# Antibody design against an ArsR/SmtB family regulator

The target is a bacterial metalloregulator, a transcription factor of the ArsR/SmtB family.

Target sequence: MQNEAALFKVLSDQTRLRMAVLLASHGETCVCRLAEALDEPDYKVSRHLGIMRSSGMVEARREGTWMYYKLVEPRHRLEECLQGCFRDCLAKHKTIKADMNRLEKATCAK

Starting antibody Fv: VH: EVQLVESGGGLVQPGGSLRLSCAASGFTFSSYSIHWVRQAPGKGLEWVARILTGDGYTRYADSVKGRFTISADTSKNTAYLQMNSLRAEDTAVYYCSRYLPGRGYYFAVWGQGTLVTVSS VL: DIQMTQSPSSLSASVGDRVTITCRASQDIGYNLAWYQQKPGKAPKLLIYSATSLQSGVPSRFSGSRSGTDFTLTISSLQPEDFATYYCQQSYSFPPTFGQGTKVEIK

Structure prediction before any mutation:
């Protein structure tokens, strides 16, 4: 159960949970747009994404000077079910609705 | 080079069975899900089945549940679709495909397809 | 299941024309949408992923856009090799579902 417990420890942080839900609902997103969505500084968002990446929850793609993040394709049923829950259960939470509204309006087109 | 090659298609009577193979090369087979997507002649695309390589968890379209079984042999880098109780409406070109790594469910790698004809 | 409604079912156009194809999702799917091109006797080819991102090797005349649950594939100047059938596909939730297709024919 160590791998499963580690996954839930990553998600126990509110910032990381919010990002997981945004990535599941919106799809691949750059750091700047995530930071605008969360109303947090880029450096804090990057640090949390690093934790999520080290746990195997997200992948990064470089495009020019930009880093884009996305949820890893599920390899196991638990991962698939969790990503489904982000979209089906948490996307309606008022915090996530506000995050998504800021994400949609973000002007980090670069 | 990433490749998927389907085989095993052919002509079969209603109620018959057929097993399709999808041989993979050029990528770490155990790191990706493998899907079957079919296309009836002159028609659109229909997703059929998927297997997660990490734990063998499978999903099926309602139209094939109970009749089709997807499986994988990671030692041979091959996925299979066992099709039983075949019906005329199962006539299609069957493609195996793999998602684009790390982002949603986008079919980026496709085989050439194998034709299954179910006819009296 | 999420239904994807594509329009038009077919269109005729001349080389050089600007072509648009639309796809509507039955619910909000964010940017979880792909576009495929398929020529007769060939497997589909991924053109656009994440609604707007151009797949490697695809000409820049292809572009995708989103407005709510409406998605558009645009070919800015149609070329002879673009006569094909185009499909959209949602990747938001299982099962993945496709639009019915749009056939682009030479006028």

The starting site has two main patches. The heavy chain meets target E73, R75, H76, R77 and E80 and reaches across to E28, while the light chain meets S25, H26, R87 and E104. Numbering runs sequentially along each chain.

All structures and binding outcomes here are computer predictions, not measurements. Each mutant is compared with the parent, the best design up to that point.

## Light-chain Y31W

Light-chain Y31, in CDR-L1, packs on target H26 and shares a backbone hydrogen bond with it. With tryptophan here, computed binding goes down, and the parent stays. W31 touches H26 and E104 but loses the hydrogen bond, perhaps because the larger ring displaces the backbone.

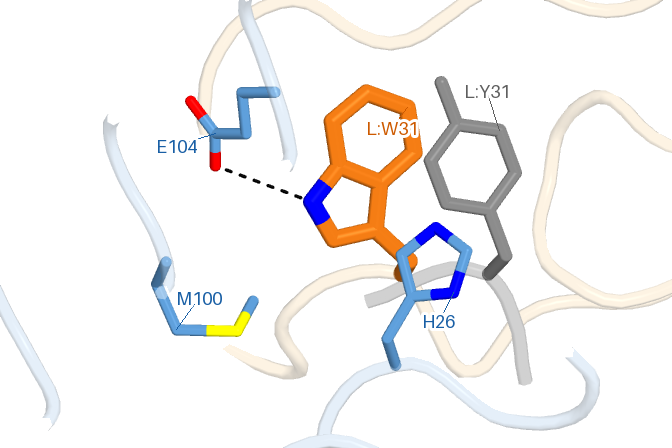
Light-chain Y31W beside target H26, M100 and E104, with the old side chain gray, the new one orange and target residues blue. In every panel, a dashed line is a polar contact in that particular model; the text goes by what most predictions agree on, which may be fewer bonds.

## Heavy-chain Y105N + light-chain Y31R

Heavy-chain Y105, in CDR-H3, grazes target P74 and E80, and light-chain Y31 holds H26. Computed binding goes up, making this mutant the parent. N105 only brushes E73, while R31 keeps both the packing and the backbone bond to H26. Arginine may suit the acidic surroundings, but neither mutation can be credited separately.

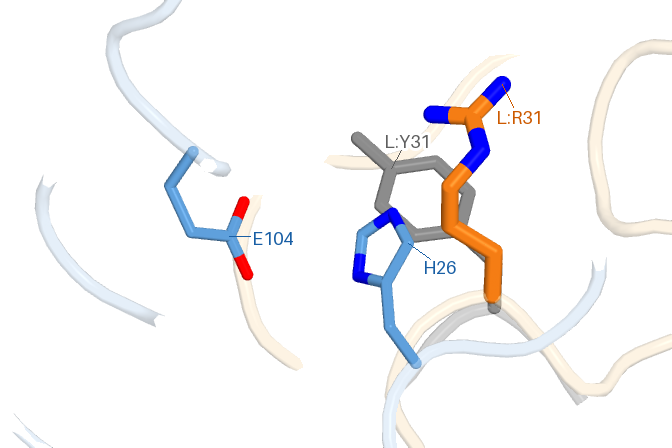
Light-chain Y31R with target H26 and E104.

## Heavy-chain P101R

Heavy-chain P101, in CDR-H3, makes marginal contact with target E59. The mutation sends computed binding sharply down and is discarded. No reliable pose emerges, so contacts cannot explain the drop.

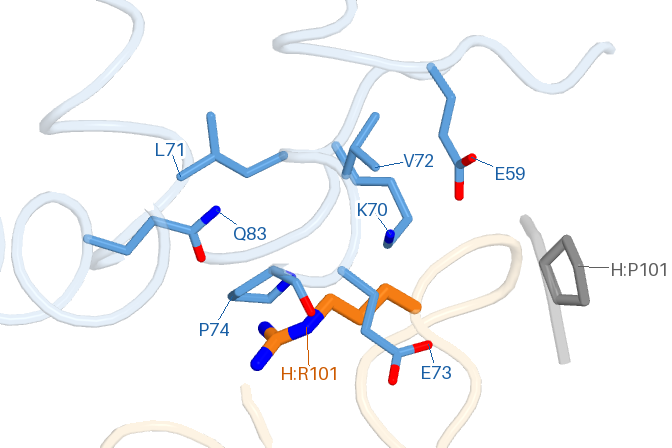
Heavy-chain P101R, overlaid on the parent's pose, with target E59, K70 through P74, and Q83.

## Heavy-chain R50H + light-chain R31L

Heavy-chain R50, in CDR-H2, forms a salt bridge with target E80, and light-chain R31 sits on H26. Computed binding goes down, leaving the parent in place. L31 preserves the H26 contacts, but H50 hardly reaches E80. Histidine is shorter and mostly uncharged, so the lost bridge is a plausible cause, though not an isolated one.

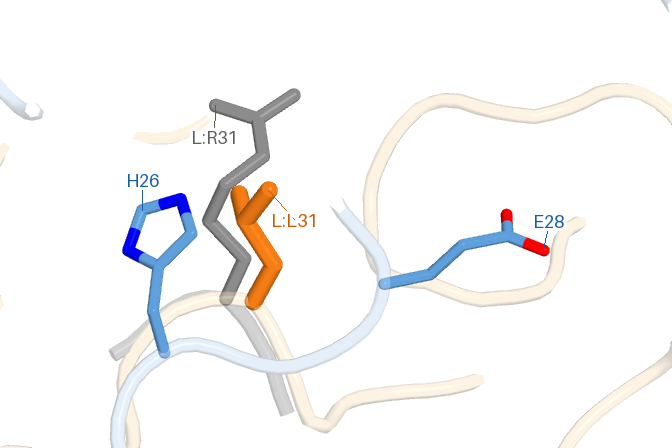
Light-chain R31L with target H26 and E28.

## Heavy-chain P101R + light-chain R31Y

Heavy-chain P101 skims target E59, and light-chain R31, which packs and hydrogen-bonds at H26, reverts to tyrosine. The pair lowers computed binding and is not kept. Y31 retains the H26 contacts, R101 finds no steady partner, and heavy-chain S33 loses its backbone bond to E73. That loss may contribute, although this mutant fares less poorly than P101R alone.

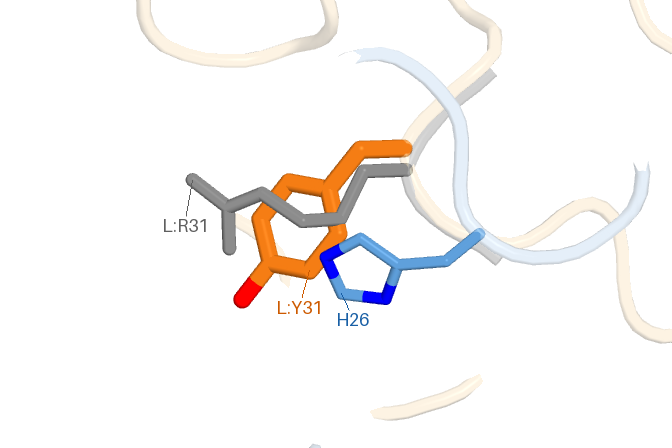
Light-chain R31Y with target H26.

## Light-chain Y92G

Light-chain Y92, in CDR-L3, packs against target S25 and R87 and bonds to R87 through its backbone. Computed binding goes down steeply with glycine, so tyrosine stays. The mutant has no dependable pose. Removing the ring probably strips away packing and loosens the loop.

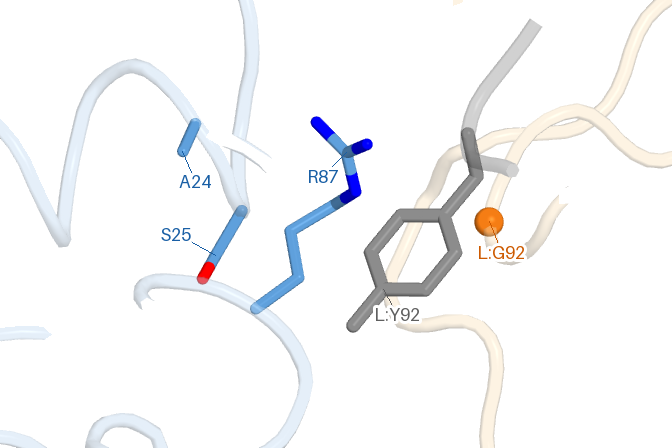
Light-chain Y92G with target A24, S25 and R87.

## Light-chain S53F

Light-chain S53, in CDR-L2, scarcely touches target R61. Up goes computed binding, and the mutant becomes the parent. F53 packs against E28, R61, E63 and Y68. Light-chain R31 also gains packing on G27, and light-chain S50 a hydrogen bond to E28. The ring likely covers a patch of strand surface that serine is too small to reach.

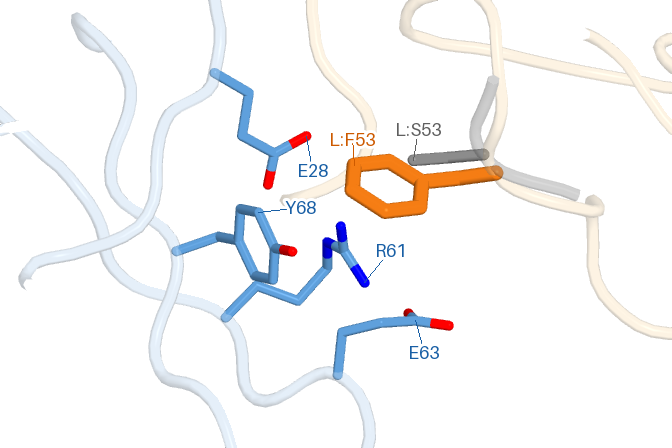
Light-chain S53F with target E28, R61, E63 and Y68.

## Heavy-chain P101R

In the parent carrying light-chain F53, heavy-chain P101 has no steady target contact. Computed binding is essentially unchanged by arginine, and proline is retained. R101 finds no partner either. The contrast with the earlier parent suggests that this mutation's cost depends on the rest of the interface.

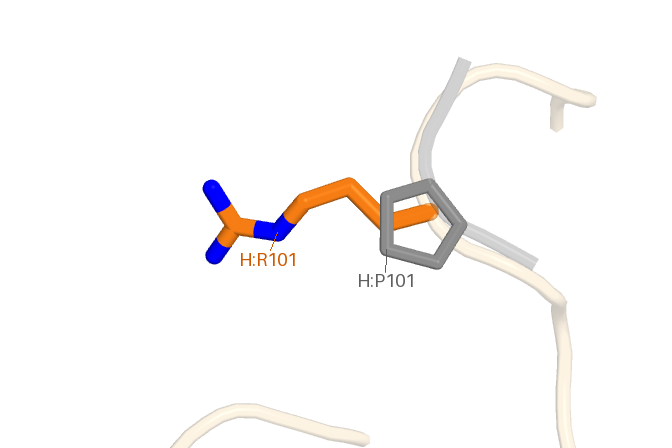
Heavy-chain P101R, with no target residue near enough to draw.

## Heavy-chain Y32K + R50K

Heavy-chain Y32, in CDR-H1, packs on target E73, and heavy-chain R50 pairs with E80. Computed binding goes far down, and the parent stands. K32 still packs on E73, and K50 still bridges to E80 but lies near the like-charged R77. Heavy-chain S31 gains packing on R75, while heavy-chain R59 loses its E80 bridge and light-chain R31 loses its contacts with G27 and the E28 backbone. Repulsion and these losses may explain the drop, with either mutation potentially responsible.

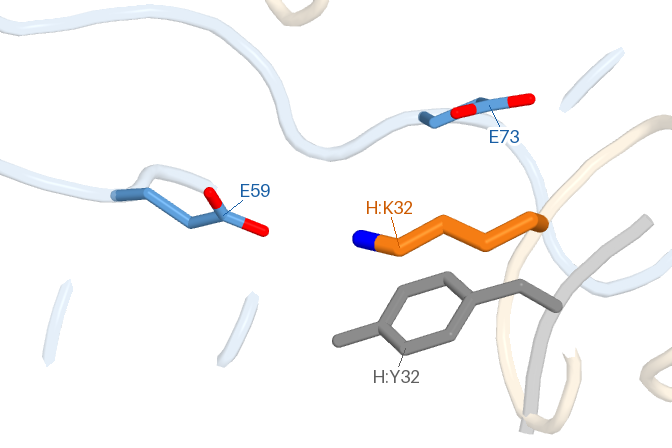
Heavy-chain Y32K with target E59 and E73.

## Heavy-chain G54S

Heavy-chain G54, in CDR-H2, lightly touches target R75 and H76 in this parent. Computed binding holds about level, and glycine stays. S54 adds a hydrogen bond to the R75 backbone, which may merely replace bonds to water.

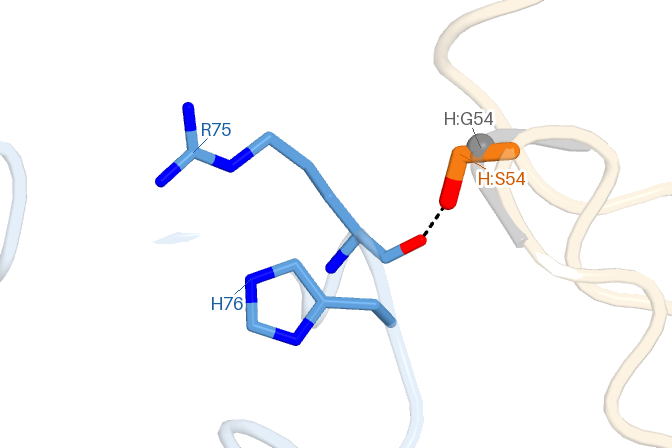
Heavy-chain G54S with target R75 and H76.

## Heavy-chain S31H

Heavy-chain S31, in CDR-H1, just brushes target R75. Histidine brings computed binding down and is not adopted. H31 is equally peripheral, while light-chain R31 loses its bond to the E28 backbone. The local contacts offer no clear explanation.

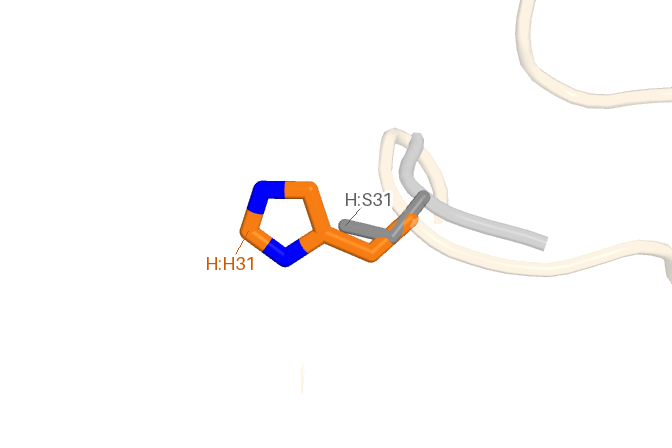
Heavy-chain S31H, with no target residue close enough to show.

## Heavy-chain D55T + light-chain F53L

Heavy-chain D55, in CDR-H2, packs on target H76 and hydrogen-bonds to the R77 backbone. Light-chain F53 covers E28, R61, E63 and Y68. Together the mutations drive computed binding far down, and the parent remains. No trustworthy pose is found. Losing a negative charge beside a basic stretch could matter, as could losing the flat ring.

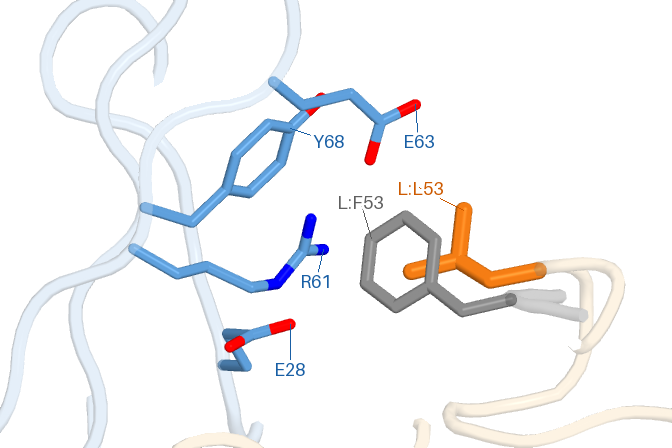
Light-chain F53L with target E28, R61, E63 and Y68.

## Heavy-chain R50H + light-chain R31N

Heavy-chain R50 bridges to target E80. Light-chain R31 packs on H26 and G27 and bonds to the backbones of H26 and E28. Computed binding goes down heavily, so neither mutation is kept. N31 retains the bonds without the packing, and H50 loses the bridge. Heavy-chain G54 and Y57 gain hydrogen bonds to R75 and R77 respectively, but heavy-chain R59 now lies near the positive R77. The new bonds apparently cannot offset the lost contacts and the repulsion.

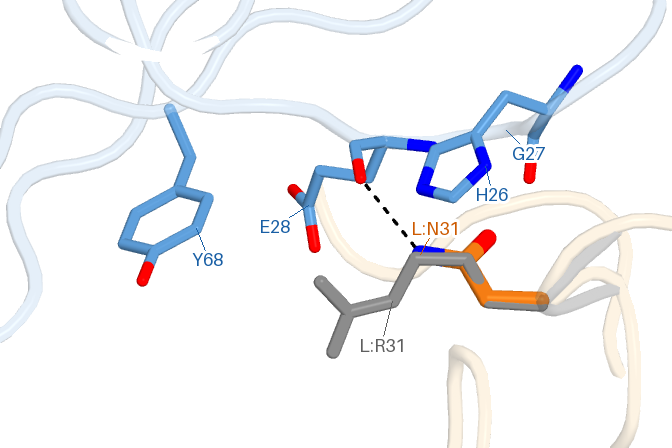
Light-chain R31N with target H26, G27, E28 and Y68.

## Heavy-chain S33G + R103L

Heavy-chain S33, in CDR-H1, hydrogen-bonds to target E73 through its backbone and side chain. Heavy-chain R103, in CDR-H3, no longer has its starting salt bridge with E28 and only grazes R61. Computed binding goes up, and this is the new parent. G33 has no steady contact, but the backbones of heavy-chain G102, L103 and G104 all bond to E73. CDR-H3 seems to take over the glutamate, cradling it with backbone amides. Which mutation allows this is unresolved.

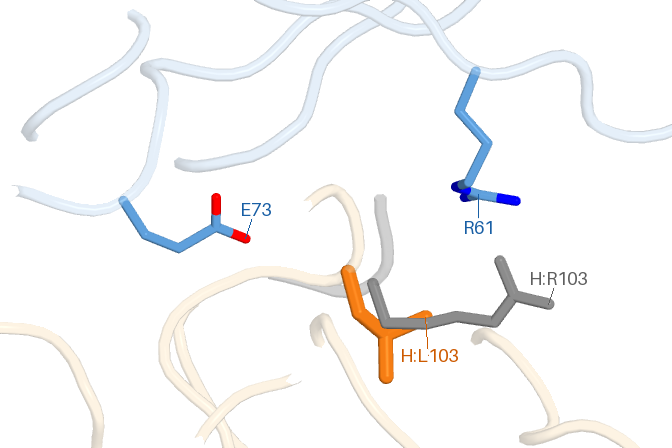
Heavy-chain R103L with target R61 and E73.

## Heavy-chain D55Q + light-chain Y92F

Heavy-chain D55 engages target H76 and the R77 backbone, while light-chain Y92 rests on S25 and R87. There is a large fall in computed binding, and the parent is kept. The pose is too uncertain to interpret. Like threonine, glutamine removes the charge at heavy-chain 55, but the missing tyrosine hydroxyl may also count.

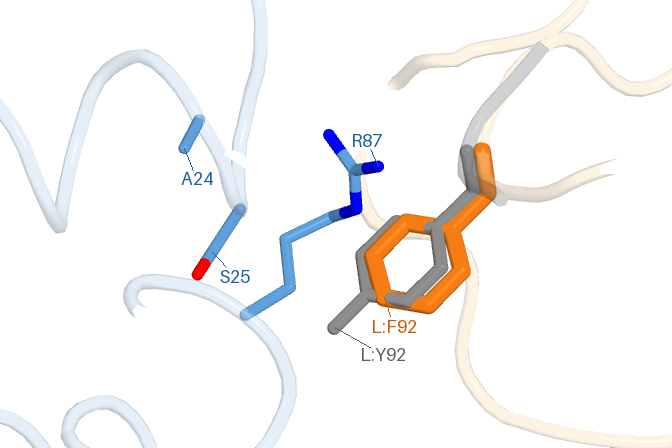
Light-chain Y92F with target A24, S25 and R87.

## Heavy-chain Y57Q

Heavy-chain Y57, in CDR-H2, packs on target R77. Glutamine takes computed binding far down and is rejected. No convincing pose remains. An aromatic face suits arginine's flat, charged end, and a flexible amide is probably a poor substitute.

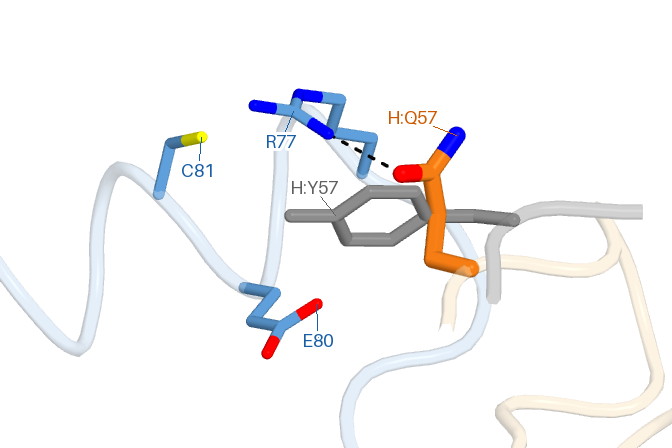
Heavy-chain Y57Q with target R77, E80 and C81.

## The resulting design

The best design carries heavy-chain S33G + R103L + Y105N and light-chain Y31R + S53F. Its computed binding is far above the starting design's, and its interface is predicted with confidence.

Final sequence: VH: EVQLVESGGGLVQPGGSLRLSCAASGFTFSSYGIHWVRQAPGKGLEWVARILTGDGYTRYADSVKGRFTISADTSKNTAYLQMNSLRAEDTAVYYCSRYLPGLGNYFAVWGQGTLVTVSS VL: DIQMTQSPSSLSASVGDRVTITCRASQDIGRNLAWYQQKPGKAPKLLIYSATFLQSGVPSRFSGSRSGTDFTLTISSLQPEDFATYYCQQSYSFPPTFGQGTKVEIK

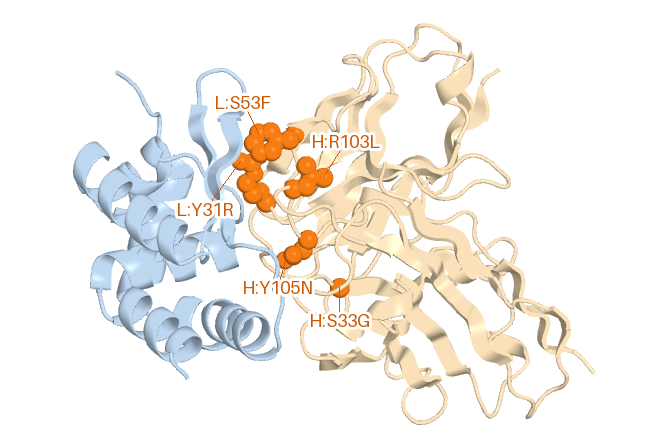
The whole final complex, with the target pale blue, the binder pale orange and side chains that differ from the start as orange spheres.

## What this target wants

The predictions favor aromatic rings at light-chain Y92 against target S25 and R87, heavy-chain Y57 against R77, and light-chain F53 across E28, R61, E63 and Y68. Single mutations support each of these.

They also favor heavy-chain R50 and R59 pairing with target E80, and the short, acidic heavy-chain D55 beside H76 and R77, although R50 and D55 change only in double mutants and R59 is untested. Light-chain 31 appears best served by a long side chain such as arginine that packs on H26 while preserving the backbone bond. Target E73 is met by the CDR-H3 backbone, in a design with heavy-chain G33 and L103.

The predictions argue against removing those rings, placing tryptophan at light-chain 31, or crowding positive charge against target R77. Mutations at the peripheral heavy-chain positions 31, 54 and 101 bring no computed gain, even when one adds a hydrogen bond.